Client: I have an antibody Fv designed against a SprT-like domain-containing protein from Flavobacteriales.

The starting design is: VH: EVQLVESGGGLVQPGGSLRLSCAASGFTFSSYVMHWVRQAPGKGLEWVASIYSGVGPTSYADSVKGRFTISADTSKNTAYLQMNSLRAEDTAVYYCARLERFLYDGRTVFVVGYWGQGTLVTVSS VL: DIQMTQSPSSLSASVGDRVTITCRASQSIDSDYFAWYQQKPGKAPKLLIYSASRLQSGVPSRFSGSRSGTDFTLTISSLQPEDFATYYCQQRDSNPRLTFGQGTKVELK

The target is: MDQNIATYIPEAAQGQIHTLLNDKDLQITVKKDRKTRHGDYRKLKNGGHQITVNASLNPCRFLVTLLHEIAHYHAYQFYGNGIKPHGLEWKQMFQKVLVPGVSRDA

Modelled complex:
Amino acid sequence: MDQNIATYIPEAAQGQIHTLLNDKDLQITVKKDRKTRHGDYRKLKNGGHQITVNASLNPCRFLVTLLHEIAHYHAYQFYGNGIKPHGLEWKQMFQKVLVPGVSRDA
Amino acid sequence: EVQLVESGGGLVQPGGSLRLSCAASGFTFSSYVMHWVRQAPGKGLEWVASIYSGVGPTSYADSVKGRFTISADTSKNTAYLQMNSLRAEDTAVYYCARLERFLYDGRTVFVVGYWGQGTLVTVSS
Amino acid sequence: DIQMTQSPSSLSASVGDRVTITCRASQSIDSDYFAWYQQKPGKAPKLLIYSASRLQSGVPSRFSGSRSGTDFTLTISSLQPEDFATYYCQQRDSNPRLTFGQGTKVELK
């Protein structure tokens, strides 16, 4: 797992993000600023998955953008192919990943 | 070695409740999709419910929605199936199963690869 | 919902016979979400074939799987005594729901 993203997110969220990204087939790349999008998720031809997020976002916006793209990955894992990118399945997944995992254990 | 052990089955009257457990060993439980699949005597396999352990989403067959609840406790490496308002047609062997995810020829493959031995639930007057 | 229809529902065969079981999906599905299982009485299902055509580790080479359109086929090239069992196809392509065929029982003639 690439550890460079830890410096872009709030310290309190690092445990949650580590849990959500504990898969070897998912890569995260921090990109120079793009005007058309803050983040992106795609399936790679080699069977892996890639998320990209713009470097210049403040930590809270970086976190929310990252979680938006993480929701695509986990929606694919749970619901499979054939779901709409921002359909009901994605929205349900995004709501689940937005709830801080830390709050359930205190 | 991956193992799944179901427990909690037994005889129950219609309208009653049971809680099934699936104790997992040999792997990290979080980040796996776990399934409950049942088989009525002399019948085929029927999917019941799924949970994405550690991530949270659940899904249910129409025949059990509102009556059954799947859950997981990742600290105990255990999935649960709470069964309420049981009916005679819920009589079955209940299997716990793990969804496998691995790379094959550059593609991600999803297949149910590990099954427990099952626990029998009998719903009878 | 995707339905999986197996045929035949049962068959009788002798040791050494070639056995073919077909599973038809009600619409196109991804082979990477399709599998064949073997189940013996009193036992849990056992994975035989994944991705429509790939043998699971430890499964004898007499088992093979193939696909033509929406038809998936399990073949046993030379039936052995231990192969008398019920066989199920399964897919996952439409959402987290697992969909099984109704099963094919292979019996000794």

How does the design sit on it?

Consultant: The structures and binding outcomes here are all predicted, not measured. Numbering is sequential along each chain, and binder residues carry VH or VL.

Target F78, on a helix, is surrounded by VH V33, S50, Y52, P57 and S59 and by VL P96. CDR-H2 also covers target H74, M93 and K96. In CDR-H3, VH R101 forms salt bridges with target D23 and D25, while other residues reach target G47 and Y76. CDR-L1 meets the target loop at G80 and N81.

Client: For the first trial, what's the binding outcome of VH R101F?

Consultant: A predicted reduction. The arginine pairs with target D23 and D25 and rests against target Q77; with phenylalanine, the antibody has no reliable placement. A neutral ring probably makes a poor substitute for a positive charge beside two carboxylates.

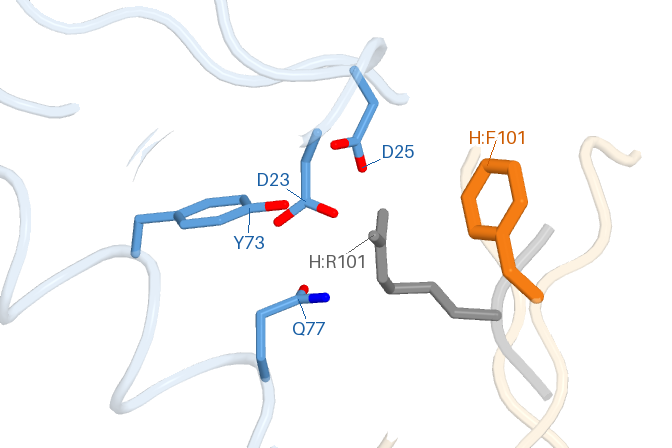
VH R101F is laid onto the earlier design's pose, with the old side chain gray, the new one orange and target D23, D25, Y73 and Q77 blue. The close-ups each come from a single predicted structure, whose polar contacts are dashed; the discussion ignores those that don't recur across predictions.

Client: Does the VL D93Y variant bind less well than the best design so far?

Consultant: Yes, less well, by prediction. This CDR-L3 aspartate only grazes target Y79, and the variant's binding position is uncertain. Tyrosine may be too bulky here, but so slight a contact doesn't explain the loss.

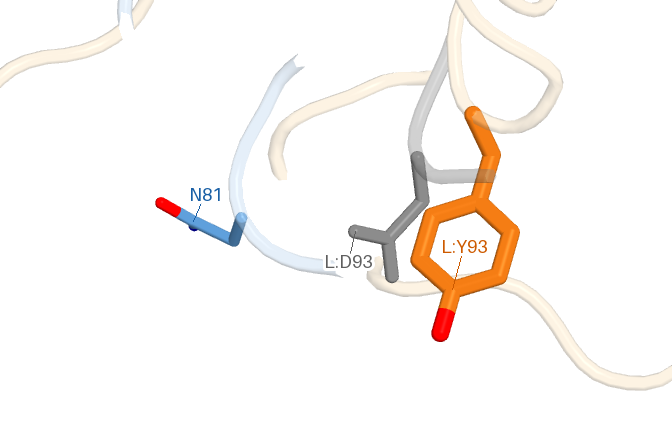
VL D93Y is shown with target N81.

Client: What does VH S50M do to binding?

Consultant: It weakens predicted binding. The small CDR-H2 serine lies against target F78, and no dependable complex emerges with methionine. Although methionine often suits aromatic partners, my inference is that this closely surrounded ring leaves it too little room.

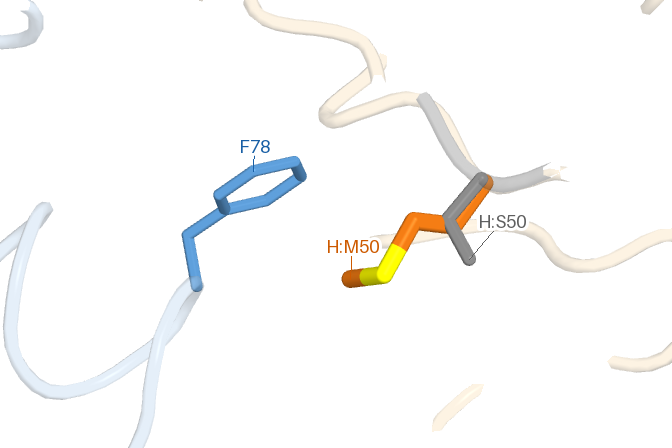
VH S50M is shown with target F78.

Client: We are deciding which designs to keep, so should VL D30T bind worse than the best design so far?

Consultant: No, it is expected to bind about the same. The CDR-L1 aspartate hydrogen-bonds to target N81, whereas threonine makes no lasting contact. Elsewhere, VH S31 gains a hydrogen bond to target D23, and VH S50 leaves target F78. The aspartate's bond appears dispensable, but the change is not kept.

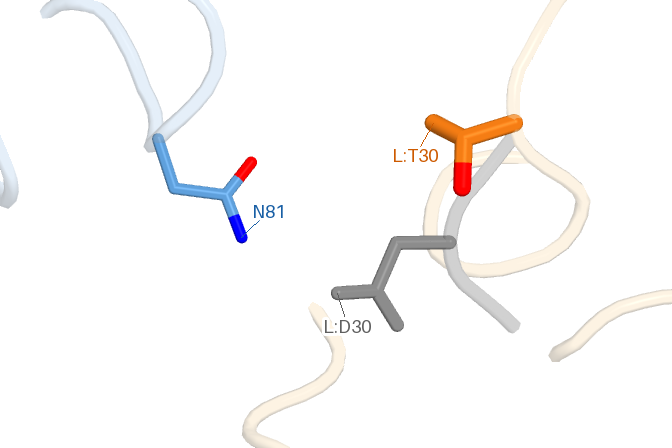
VL D30T appears with target N81.

Client: Would VH F110M hurt how this binder sticks?

Consultant: No, the prediction is no real effect. The CDR-H3 phenylalanine leans on target Y76, while methionine meets target G80 instead, and VH S31 again bonds to target D23. One nonpolar contact seems to stand in for another. The starting design stays.

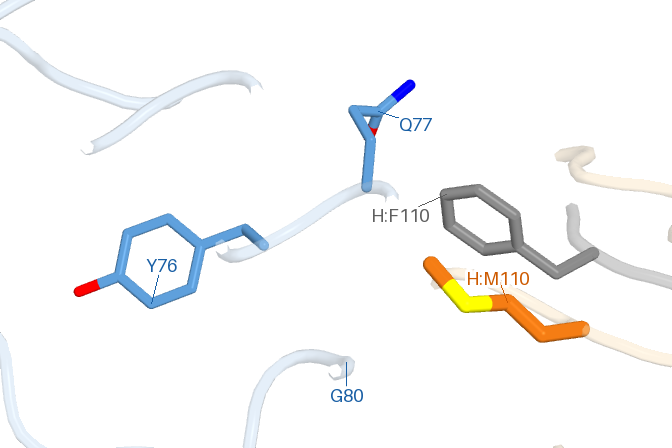
VH F110M appears with target Y76, Q77 and G80.

Client: What's the binding outcome of VH P57D?

Consultant: A reduction in modelled binding. This CDR-H2 proline sits against target F78, M93 and K96, and the aspartate variant cannot be placed with confidence. Despite the nearby lysine, the patch is largely nonpolar, so stripping water from a carboxylate there is probably costly.

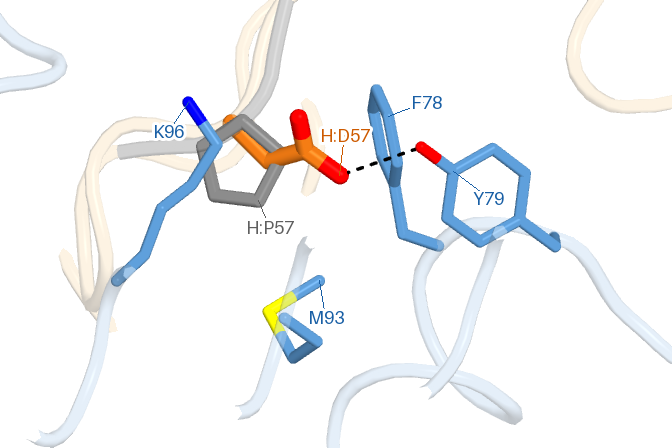
VH P57D is drawn with target F78, Y79, M93 and K96.

Client: Does VH R101M bind less well than the best design so far?

Consultant: Yes, it is predicted to bind less well. Methionine is long and flexible like arginine, but cannot form the salt bridges to target D23 and D25, and the complex becomes uncertain. Together with the phenylalanine result, this suggests that bulk cannot replace the charge.

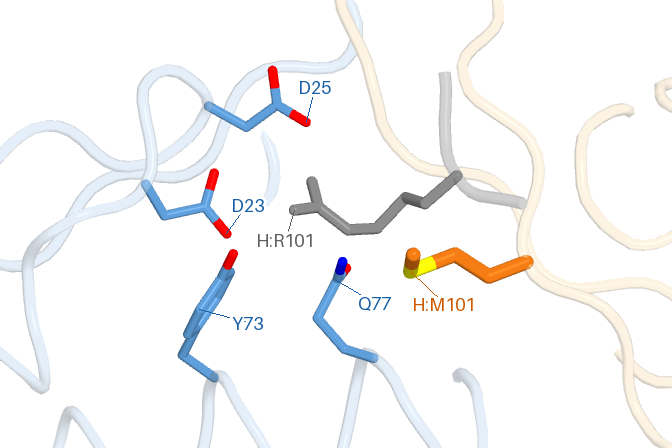
VH R101M is drawn with target D23, D25, Y73 and Q77.

Client: What does VH G106A do to binding?

Consultant: It strengthens computed binding and is carried forward. The CDR-H3 glycine makes a backbone-to-backbone hydrogen bond with target G47; alanine instead rests on neighbouring target N46. VH S31 gains its bond to target D23 and VH S50 loses target F78, but both shifts also accompany the neutral VL D30T. The added methyl may supply useful packing or make the loop less floppy.

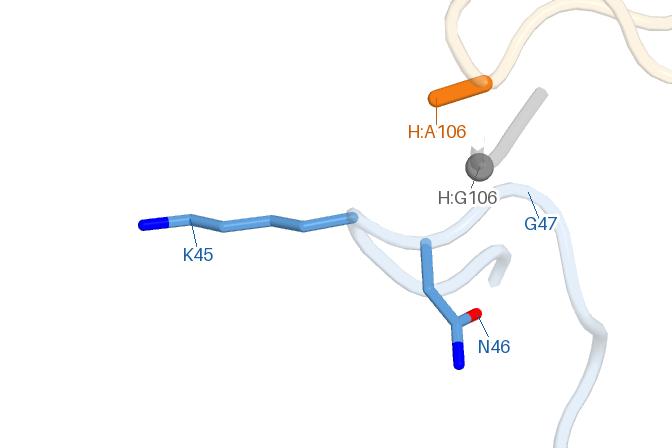
VH G106A is shown with target K45, N46 and G47.

Client: With that alanine in place, should VH T108E bind worse than the best design so far?

Consultant: No, about the same, as predicted. This CDR-H3 threonine now lies against target Y76. Glutamate keeps that contact and hydrogen-bonds to target H49, but brings its negative charge near target D25. VH S50 also regains target F78, and VL R92 bonds to the backbone of target Q77. Repulsion may cancel those gains, and threonine stays.

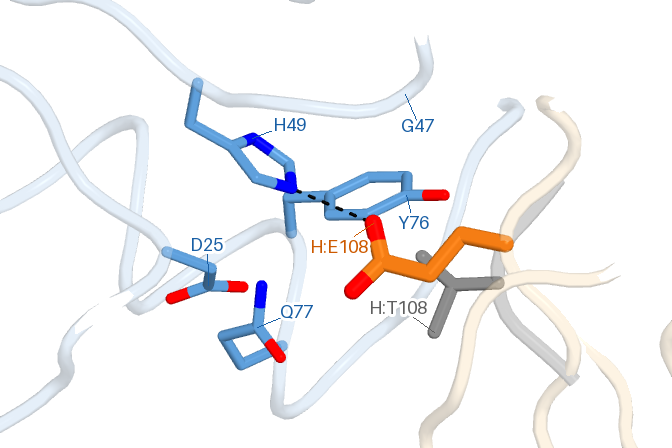
VH T108E is shown with target D25, G47, H49, Y76 and Q77.

Client: Would VH T58Y hurt how the binder sticks?

Consultant: Yes, it's predicted to hurt. The threonine only brushes target F78, and the tyrosine variant finds no convincing fit. The contacts give no clear cause, though a large ring might disturb the adjacent CDR-H2 residues that hold target F78.

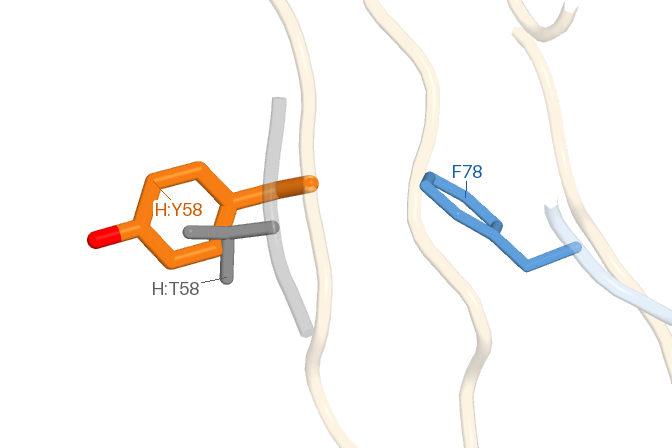
VH T58Y appears with target F78.

Client: What's the binding outcome of VL S94A?

Consultant: No meaningful shift is predicted. The CDR-L3 serine skims target Y79, and alanine skims target Y79 and N81. The hydroxyl apparently contributes little at this edge of the interface, and the change is not kept.

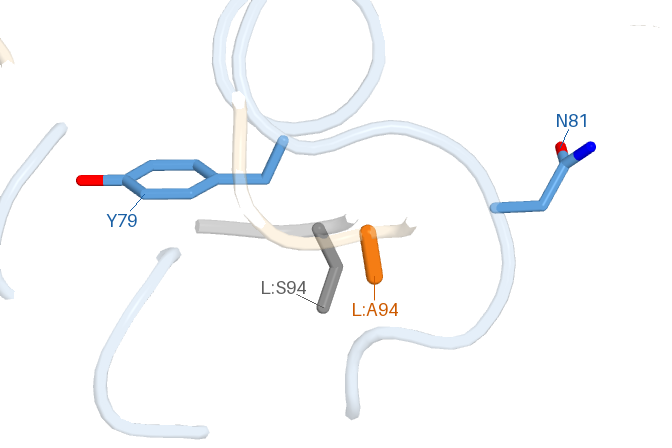
VL S94A appears with target Y79 and N81.

Client: Does VL R92F bind less well than the best design so far?

Consultant: No, just as well in the prediction. The CDR-L3 arginine hydrogen-bonds to the backbone of target F78, whereas phenylalanine lies against target Y79. Meanwhile, VH R101 loses its salt bridge to target D23, and VH F110 leaves target Y76. Aromatic packing may offset these losses, but with no net gain the arginine stays.

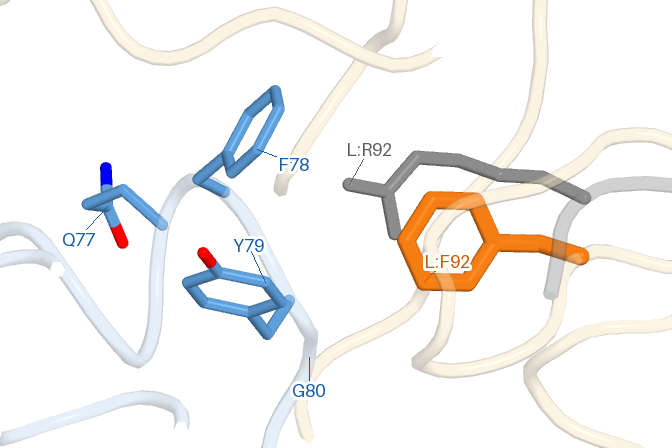
VL R92F is drawn with target Q77, F78, Y79 and G80.

Client: What does VH P57M do to binding?

Consultant: It greatly strengthens predicted binding, and joins VH G106A in the best design so far. Methionine keeps proline's contacts with target F78, M93 and K96 and also reaches target Y79. A longer, flexible nonpolar side chain probably fills this greasy patch more completely, which also fits aspartate's poor showing here.

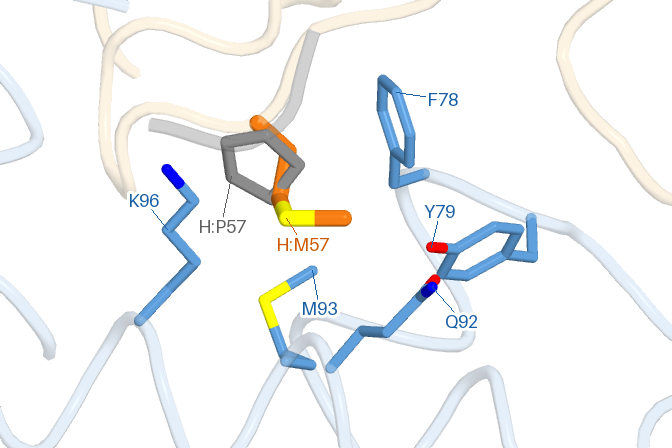
VH P57M is drawn with target F78, Y79, Q92, M93 and K96.

Client: As we choose what to keep, should VH R101G bind worse than that design?

Consultant: Yes, it is expected to bind far worse. Here the arginine forms salt bridges with target D23 and D25 and hydrogen bonds with target Y73 and Q77. Glycine can supply none of these, and no trustworthy arrangement emerges. Besides removing the charge, it may loosen CDR-H3.

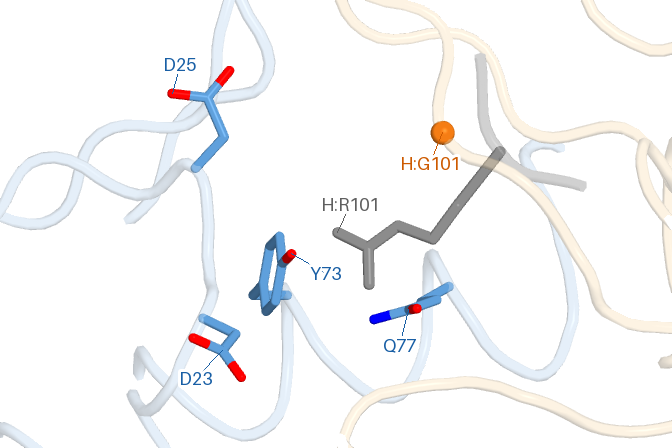
VH R101G is shown with target D23, D25, Y73 and Q77.

Client: Would VH G54K hurt how the binder sticks?

Consultant: No, it's predicted to help, actually, and it is carried forward. The CDR-H2 glycine hardly reaches target L20. Lysine forms a salt bridge with target D23, hydrogen-bonds to the backbone of target N22 and lies along target H74. Elsewhere, VH F110 gains target G80 and VH A106 loses target N46. Lysine seems to suit the site by offering both a hydrocarbon stem for packing and a positive tip for the acidic loop.

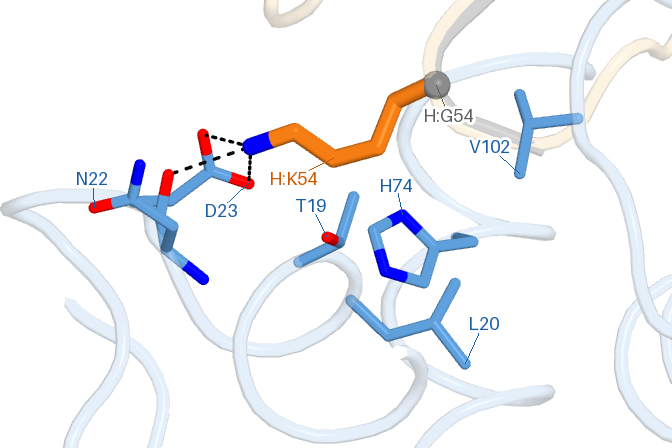
VH G54K is shown with target T19, L20, N22, D23, H74 and V102.

Client: What's the binding outcome of VH R101K?

Consultant: No meaningful shift in computed binding, so arginine stays. With VH K54 engaging target D23, the arginine now just hydrogen-bonds to target Q77. Lysine lightly touches target Y73 and Q77, while VH A106 picks up target K45. Unlike the earlier replacements, lysine keeps the positive charge, which may be why it is tolerated. However, VH K54 may also have made this position less critical.

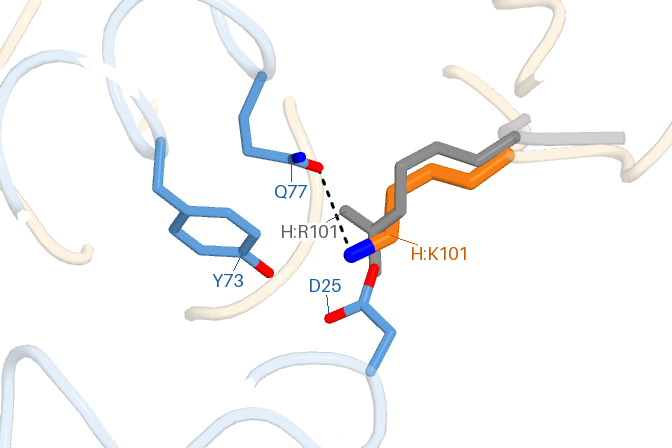
VH R101K appears with target D25, Y73 and Q77.

Client: Does VH K54S bind less well than the best design so far?

Consultant: Yes, less well by prediction, so lysine stays. Serine gives up the salt bridge to target D23 and the bond to target N22, making only glancing contact with target T19, L20, D23 and H74. As with glycine, it probably lacks the necessary reach and charge.

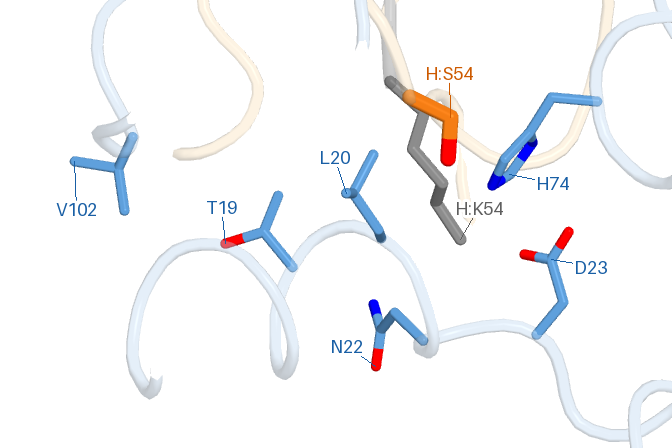
VH K54S appears with target T19, L20, N22, D23, H74 and V102.

Client: Which design is best overall?

Consultant: The one carrying VH G54K + VH P57M + VH G106A. It is predicted to bind far better than the starting design, and its interface is modelled with confidence.

Its sequence is: VH: EVQLVESGGGLVQPGGSLRLSCAASGFTFSSYVMHWVRQAPGKGLEWVASIYSKVGMTSYADSVKGRFTISADTSKNTAYLQMNSLRAEDTAVYYCARLERFLYDARTVFVVGYWGQGTLVTVSS VL: DIQMTQSPSSLSASVGDRVTITCRASQSIDSDYFAWYQQKPGKAPKLLIYSASRLQSGVPSRFSGSRSGTDFTLTISSLQPEDFATYYCQQRDSNPRLTFGQGTKVELK

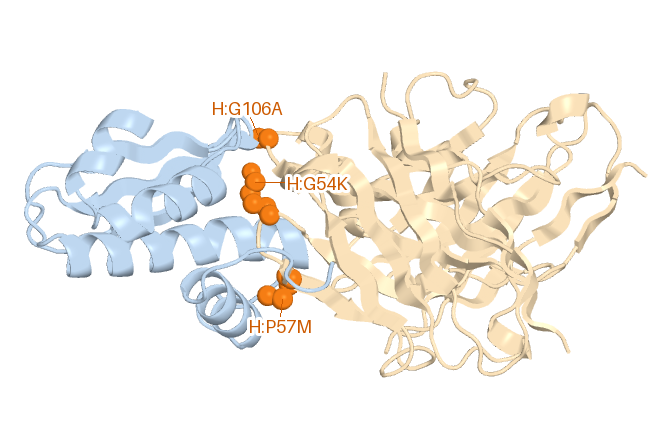
The whole final complex shows the target in pale blue and the binder in pale orange, with the side chains of VH K54, M57 and A106 as orange spheres.

Client: So what does this target want from a binder?

Consultant: The predictions favor a nonpolar core with positive charge beside it. In the final design, VH V33, Y52 and M57 and VL P96 surround target F78, while VH V55 covers target H74 and M93. Of these positions, only VH 57 is varied, and a flexible hydrophobic side chain there gives the largest gain.

Near target D23 and D25, they favor long, positive side chains: lysine at VH 54 and arginine at VH 101, where lysine also serves once VH K54 is present. Alanine is preferred to glycine at VH 106. VH 108 and 110 and VL 30, 92 and 94 each tolerate the one substitution tried, without benefit.

The predictions argue against uncharged residues at VH 101, an acid at VH 57, short side chains at VH 54, and added bulk at VH 50, VH 58 or VL 93.